Changing a minibinder against a DinB-like protein

The target is a DinB-like domain-containing protein from Calditrichota, or possibly one domain of it: MNEVYRKSLIKNIEENFKDFQSILYSLQQKDSEENRSSSDTLRDFFTTLMAVEEDVFEMRLKKIIDRENPYLPAIIPDKIKRQNYYDDGTLQEVIEKFLEQKKKLIKFLLNVPYGSWEKTGFHEVEGHVTFEEFIRRMIRNDKLNMSQIRDKYIKIDTDK

The starting design is a 64-residue minibinder: MKSKKEVEFLKFYYKTLIFISASPPEGKALIKYAEEELKNSPDFEEDRKKGIKEMKEKLKKMEK

This is the structural model for those sequences.
């Protein structure tokens, strides 16, 4: 792992943060009342993103830093289905909480020594997975989720 | 407009899609869970089949 590559990964995460901010601003600038019927679904989507970032990425990344090759149990379906990932806040409040959570994660990552990015955890199903691999998955997952939000909830209204 | 059962299905569907890209093993386990629920629930059968097909297609892309 070299410093230039690590910086490029962190830059991608910072770009994803800015892209999520842009999504929030686009939703705030919408003049259409029709978008309110989609608000509950989009709010639930963001609360799920918050929970996944915390449970799948942040918790595992922190364990890998704090321990030597920690055991990473798979999250079983019953736990995922029964957990209430949803928040009672408005869509804007949920997106702002998601952005604050991601900002804190970026701050954490900036303080991780670059040599630690090669450290591993042992995932119950996958075996050994590196800190770097989890970071690459998080970057890719953010981009896929943003593309879905834009295509489904933002760009449809631009064809007027 | 949407029933409580329909809303719960949509929430589970989106959770599964997110987990497939975030953590494929958990996503795969959720697909199996969805297949079991299809066997036990007549509600929204066509929508459940379509959703499971889409989940499996996404999983194949992530397992490359």
């Amino acid at each position: 792992m070299n410093e230039v590559y690590r910086k490029s990964l962190i830059k991608n995460i910072e770009e994803n943060f800015k892209d999520f901010q842009s999504i929030l601003y686009s939703l705030q600038q919408k003049d259409s009342e029709e978008n309110r019927s989609s608000s509950d679904t989009l709010r639930d989507f963001f609360t799920t993103l918050m929970a996944v970032e915390e449970d799948v990425f942040e918790m595992r990344l922190k364990k890998i830093i704090d321990r030597e090759n920690p055991y990473l149990p798979a999250i079983i379906p019953d736990k995922i289905k029964r957990q209430n990932y949803y928040d009672d806040g408005t869509l804007q409040e949920v997106i702002e909480k998601f952005l604050e959570q991601k900002k804190k994660l970026i701050k954490f990552l900036l303080n991780v020594p670059y040599g630690s990015w090669e450290k591993t955890g042992f995932h119950e199903v996958e075996g050994h997975v590196t800190f770097e691999e989890f970071i690459r998955r998080m970057i890719r997952n953010d981009k896929l989720n943003m593309s879905q939000i834009r295509d489904k909830y933002i760009k449809i209204d631009t064809d007027k | 407009m949407k029933s409580k059962k329909e809303v719960e299905f949509l929430k589970f569907y989106y959770k599964t899609l997110i987990f497939i890209s975030a953590s494929p093993p958990e996503g795969k386990a959720l697909i199996k869970y969805a297949e079991e629920e299809l066997k036990n629930s007549p509600d929204f059968e066509e929508d459940r089949k379509k959703g499971i097909k889409e989940m499996k297609e996404k999983l194949k892309k992530m397992e490359k």

The site is mostly helical. The binder's first helix lies against a largely nonpolar target surface that includes Phe45, Thr48, Val52 and Phe57. Its second helix meets target Arg60, Pro77, Ile80 and Lys81, and its third reaches target Leu144. Every structure and outcome here comes from computer prediction, with no laboratory measurement behind it. Each mutant changes the best binder so far, called the working design.

What does K15E/E26D do? Binder Lys15 hydrogen-bonds to the backbone of target Ile80, while binder Glu26 forms a salt bridge with target Arg60 and hydrogen bonds with His123 and the Ile75 backbone.

Result: The pair is predicted to impair binding severely, and the binder cannot be placed reliably. Aspartate may be too short for glutamate's partners, and the charge reversal may also cost something.

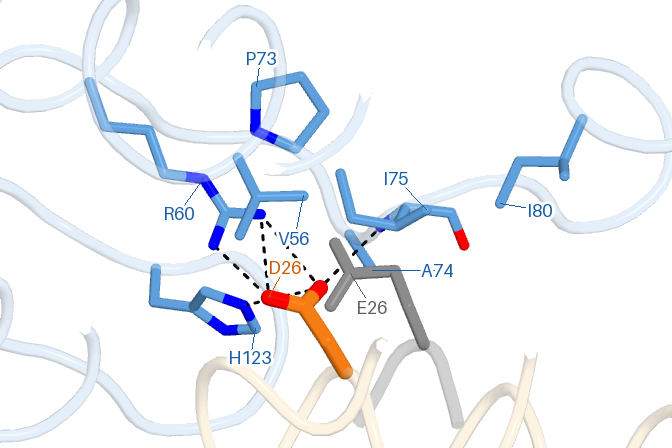
E26D near target Arg60, Ile75 and His123, with the old side chain gray, the new one orange and target residues blue. The close-ups each come from a single predicted structure, whose polar contacts are dashed; some don't hold up in repeat predictions, and the text doesn't count them.

How does S23N/P25A/Y33F fare? Binder Ser23 hydrogen-bonds to target Arg60, and Pro25 rests on target His123, Val125 and Glu126. Binder Tyr33 touches target Pro77 and Lys81 and hydrogen-bonds to Asp78.

Result: This mutant is predicted to improve binding and becomes the working design. Asn23 meets target Val56, Ala25 keeps target Glu126, and Phe33 keeps target Pro77. Binder Phe12 and Phe19 gain nonpolar contacts, which may outweigh the hydrogen bonds and packing given up.

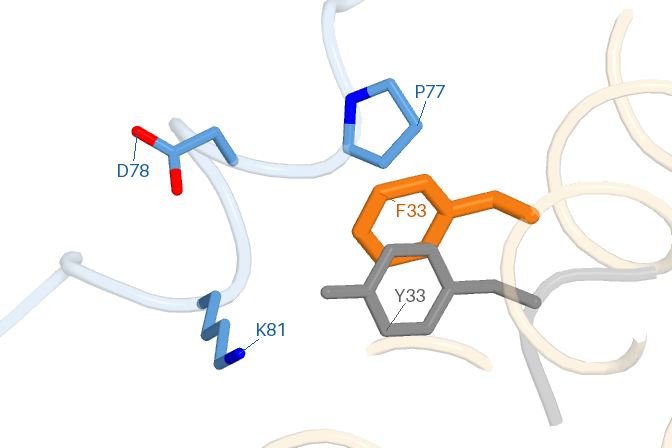
Y33F beside target Pro77, Asp78 and Lys81.

What about N23M/E26V? Binder Asn23 touches target Val56, and Glu26 retains its polar links to target Arg60, Ile75 and His123.

Result: The changes are predicted to impair binding greatly. The binder shifts, with Met23 reaching target Val56, Ile75, Pro77 and Ile80, while Val26 only grazes Ile75. The extra packing probably cannot replace a salt bridge and hydrogen bonds.

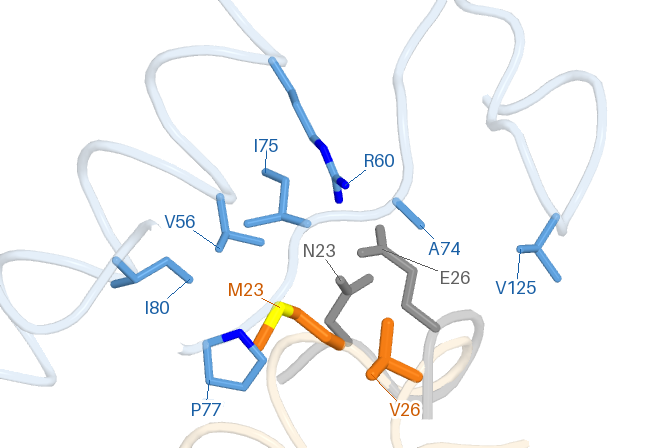
N23M/E26V among target Val56, Arg60, Ile75 and Pro77.

What follows from F19I/N23P/A29K? Binder Phe19 spreads over target residues including Val52, Val56 and Ile80. Binder Asn23 also touches Val56, while Ala29 has no lasting partner.

Result: This set is predicted to impair binding sharply, leaving no trustworthy arrangement of the complex. Isoleucine may cover the patch less well than a ring, and proline may constrain the binder's loop.

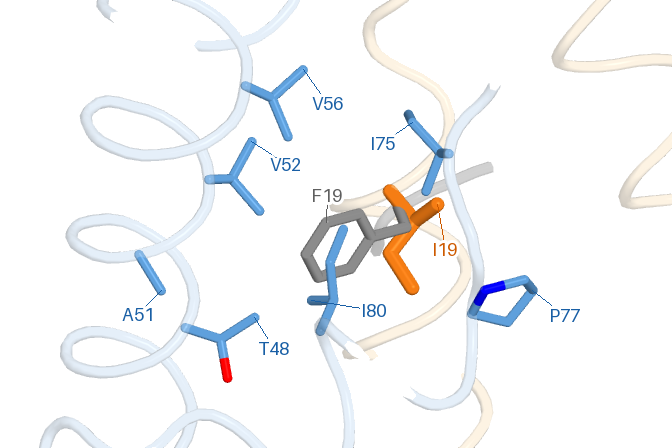
F19I with target Val52, Val56, Ile75 and Ile80.

What happens with I18S/E26V? Binder Ile18 sits against target Phe45 and Thr48, and Glu26 pairs with target Arg60.

Result: The mutant is predicted to impair binding heavily, and its position on the target is uncertain. It likely gives up nonpolar packing and a charge pair at once.

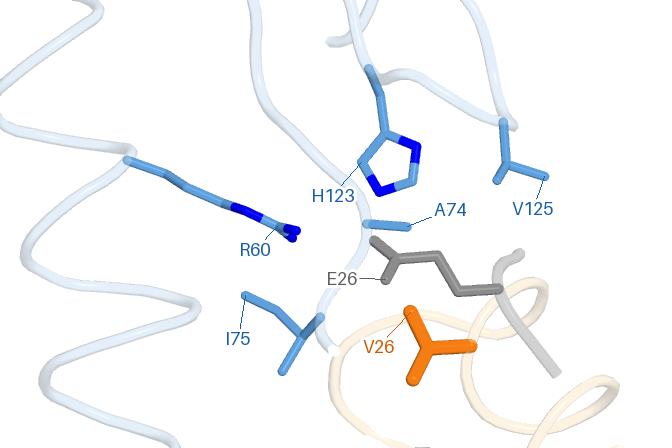
E26V near target Arg60, Ile75 and His123.

How does the interface respond to K11E/K15A/A25V? Binder Lys11 forms a salt bridge with target Asp44, Lys15 contacts target Thr48, Ile80 and the Gln83 backbone, and Ala25 touches target Glu126.

Result: Together these are predicted to impair binding severely, with no dependable placement. Glutamate would plausibly repel target Asp44, and alanine lacks lysine's reach.

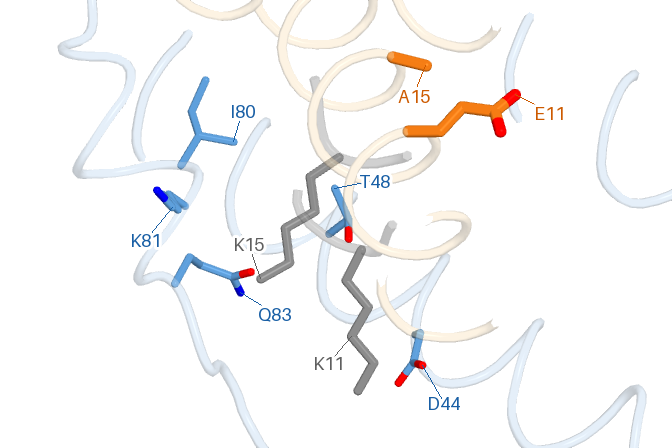
K11E/K15A with target Asp44, Thr48, Ile80 and Gln83.

What is the effect of F19V/S21L/L30K? Binder Phe19 covers the patch around target Val52, Ser21 brushes target Asn141 and Leu144, and Leu30 lies on target Pro77 and Ile80.

Result: The combination is predicted to impair binding greatly, and no clear binding mode emerges. Shrinking one hydrophobic side chain and charging another probably undermines packing, while leucine may crowd position 21.

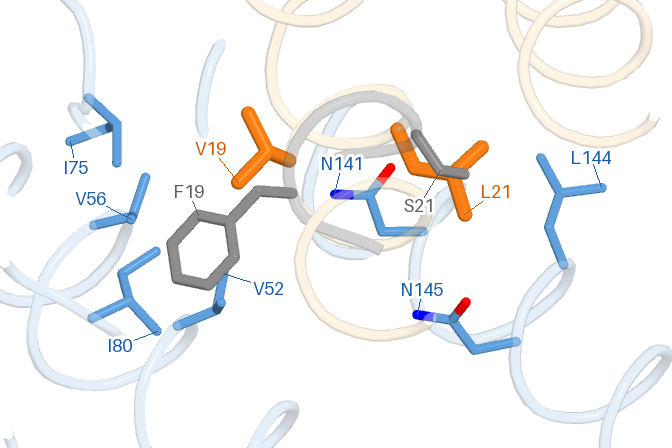
F19V/S21L with target Val52, Ile80, Asn141 and Leu144.

What does F33I/E37M do to the second helix? Binder Phe33 rests on target Pro77, and Glu37 forms a salt bridge with target Lys81.

Result: It is predicted to impair binding strongly, leaving the complex poorly defined. Methionine cannot supply the charge, and isoleucine may suit the proline surface less well than a flat ring.

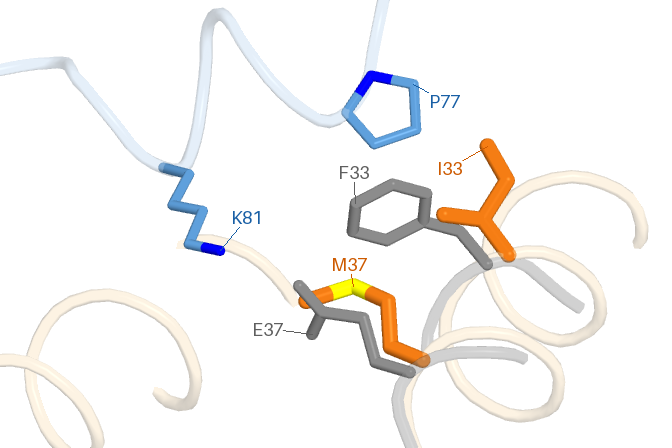
F33I/E37M beside target Pro77 and Lys81.

And F12M/T16G/A22V in the first helix? Binder Phe12 touches target Ile80 and Lys81, Thr16 skims that same Ile80, and Ala22 meets target Phe57.

Result: These changes are predicted to impair binding by a wide margin, with no reliable contacts to inspect. Glycine may loosen the helix, and valine may be too bulky at position 22.

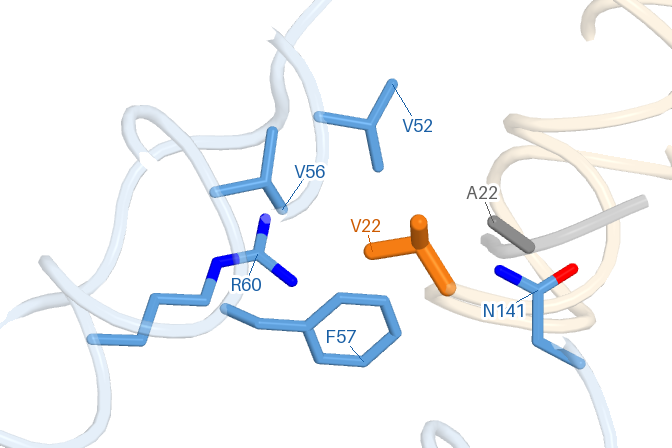
A22V near target Val52, Val56, Phe57 and Asn141.

How does I18V/L30F/E37S compare? Binder Ile18 contacts target Phe45 and Thr48, Leu30 contacts target Pro77 and Ile80, and Glu37 pairs with target Lys81.

Result: The mutant is predicted to impair binding severely and finds no convincing position. Removing the charge at 37 while resizing two packing residues could explain this.

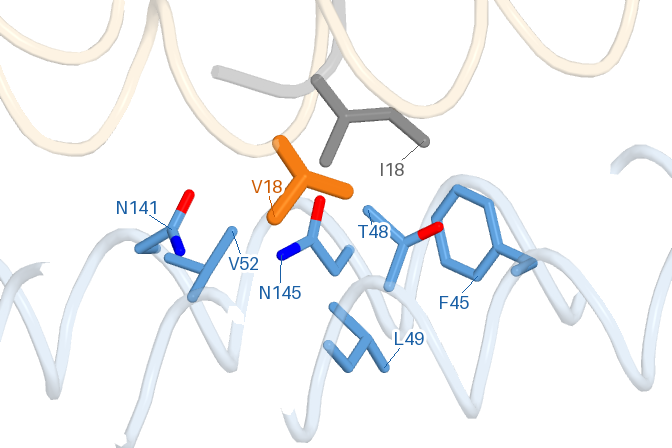
I18V among target Phe45, Thr48, Leu49 and Val52.

What comes of N40K/D47I/K50E? Binder Asn40, in the second helix, and Asp47 and Lys50, in the third, make no consistent contact with the target.

Result: This trio is predicted to improve binding and is carried forward. Ile47 and Glu50 stay off the interface, and Lys40 sits near target Lys81, normally an unfavorable pairing. Binder Lys11 gains packing against target Asp40 and Thr41, and Tyr14 against target Lys152, though other contacts disappear. The changed residues' own contacts do not explain the gain.

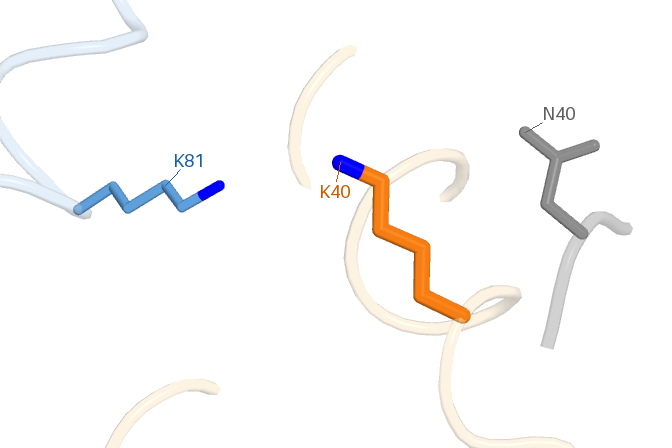
N40K beside target Lys81.

What about S21H/A22I/K61N? In the working design, Ser21 hydrogen-bonds to target Asn141, Ala22 touches target Phe57, and Lys61 leans on target Leu144.

Result: The set is predicted to impair binding greatly, and the binder's placement becomes unreliable. As with the earlier leucine and valine, there may be too little room at positions 21 and 22.

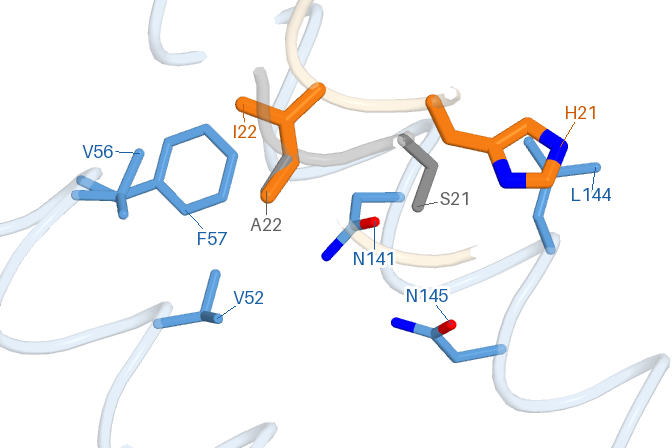
S21H/A22I with target Phe57, Asn141 and Leu144.

Where does I18L/P24A/L30Y lead? Binder Ile18 now contacts target Phe45, Thr48, Leu49 and Val52, Pro24 meets target Arg137, and Leu30 meets target Pro77.

Result: It is predicted to impair binding sharply. The binder moves, Leu18 misses target Val52, and Ala24 loses target Arg137, although Tyr30 adds target Ile80. Binder Lys11 and Lys15 also shed contacts, suggesting that the new shapes disturb how the first helix sits.

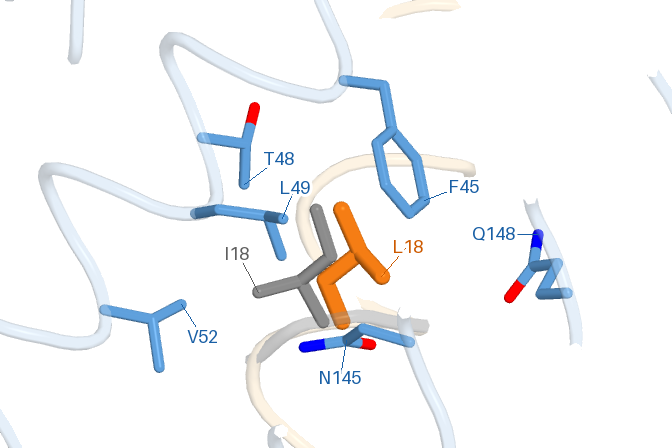
I18L with target Phe45, Thr48, Leu49 and Val52.

How does M1S/N23Y/F33R fare? Binder Met1 grazes target Glu33 and Ser37, Asn23 hydrogen-bonds to target Arg60 and touches Ile75, and binder Phe33 lies on target Pro77 and Lys81.

Result: This mutant is predicted to impair binding heavily. In a shifted arrangement, Tyr23 hydrogen-bonds to target Asp55 and touches Val56 and Ile75, but Ser1 and Arg33 have no steady partners. Replacing a packing ring with a positive charge near target Lys81 is a likely cost.

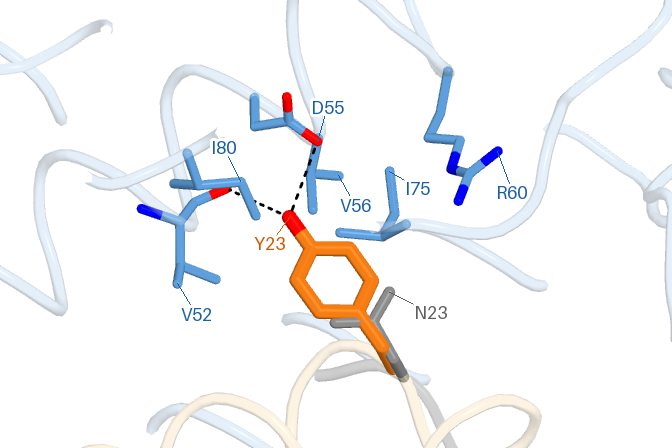
N23Y near target Asp55, Val56, Arg60 and Ile75.

What does K5E/K58I do? Binder Lys5 has no regular target contact, while Lys58 rests on target Leu144 and hydrogen-bonds to Asn145 and Gln148.

Result: The pair is predicted to improve binding and joins the working design. Glu5 remains unengaged, and Ile58 only brushes target Leu144 and Gln148. Binder Lys2 and Val7 gain contacts with target Ser37, so the benefit may be indirect, since the local contacts do not account for it.

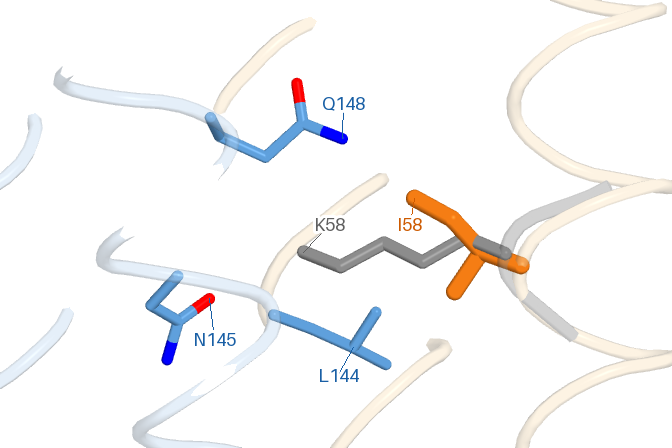
K58I beside target Leu144, Asn145 and Gln148.

What happens with K2Q/Y14H/I18L? Binder Lys2 contacts target Ser37, Tyr14 lies against target Phe45, Lys152 and Tyr153, and Ile18 touches target Phe45, Thr48, Leu49 and Val52.

Result: The changes are predicted to impair binding severely. Gln2 disengages, His14 keeps only target Phe45, and Leu18 again misses target Val52. Thinner packing along the first helix is a plausible cause.

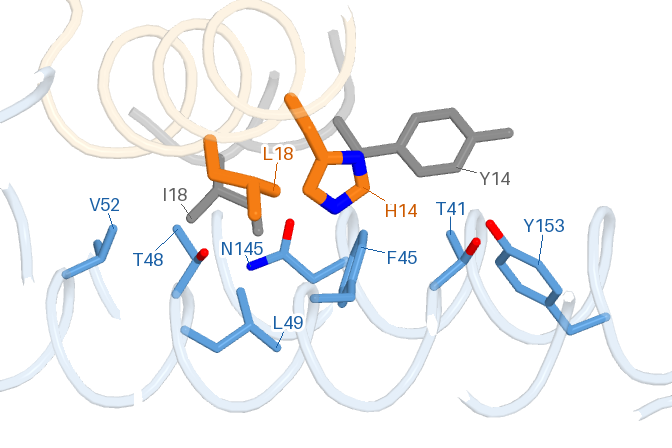
Y14H/I18L among target Phe45, Leu49, Val52 and Tyr153.

The best design overall carries K5E/S23N/P25A/Y33F/N40K/D47I/K50E/K58I. It has a confidently modelled interface and is predicted to bind far better than the start: MKSKEEVEFLKFYYKTLIFISANPAEGKALIKFAEEELKKSPDFEEIRKEGIKEMKEILKKMEK

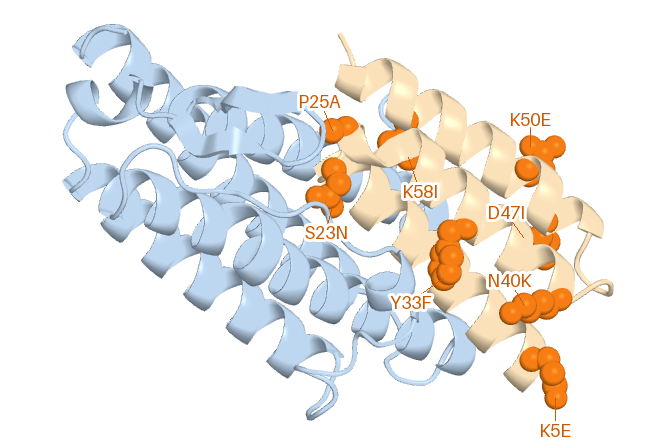
The whole final complex, with the target pale blue, the binder pale orange and side chains that differ from the start as orange spheres.

Since no change is tested alone, the preferences at single positions are inferences. The predictions favor a hydrophobic face on the binder's first helix: Phe12 against target Ile80, Tyr14 and Ile18 around target Phe45, and Phe19 across target Val52, Ile75 and Ile80. Alongside it, they favor positive side chains at binder positions 11 and 15, near target Asp40 and Asp44, and small ones at 21 and 22, near target Asn141 and Phe57. A modest asparagine suits loop position 23.

On the second helix, the predictions favor a full-length glutamate at 26 for target Arg60, His123 and the Ile75 backbone, leucine at 30 and an aromatic ring at 33 for target Pro77, and glutamate at 37 for target Lys81. They disfavor removing these charge pairs, shrinking Phe19, enlarging positions 21 and 22, and replacing Ile18, even with leucine or valine. The predicted gains come from changes around the edges of the interface and away from it, with this core left intact.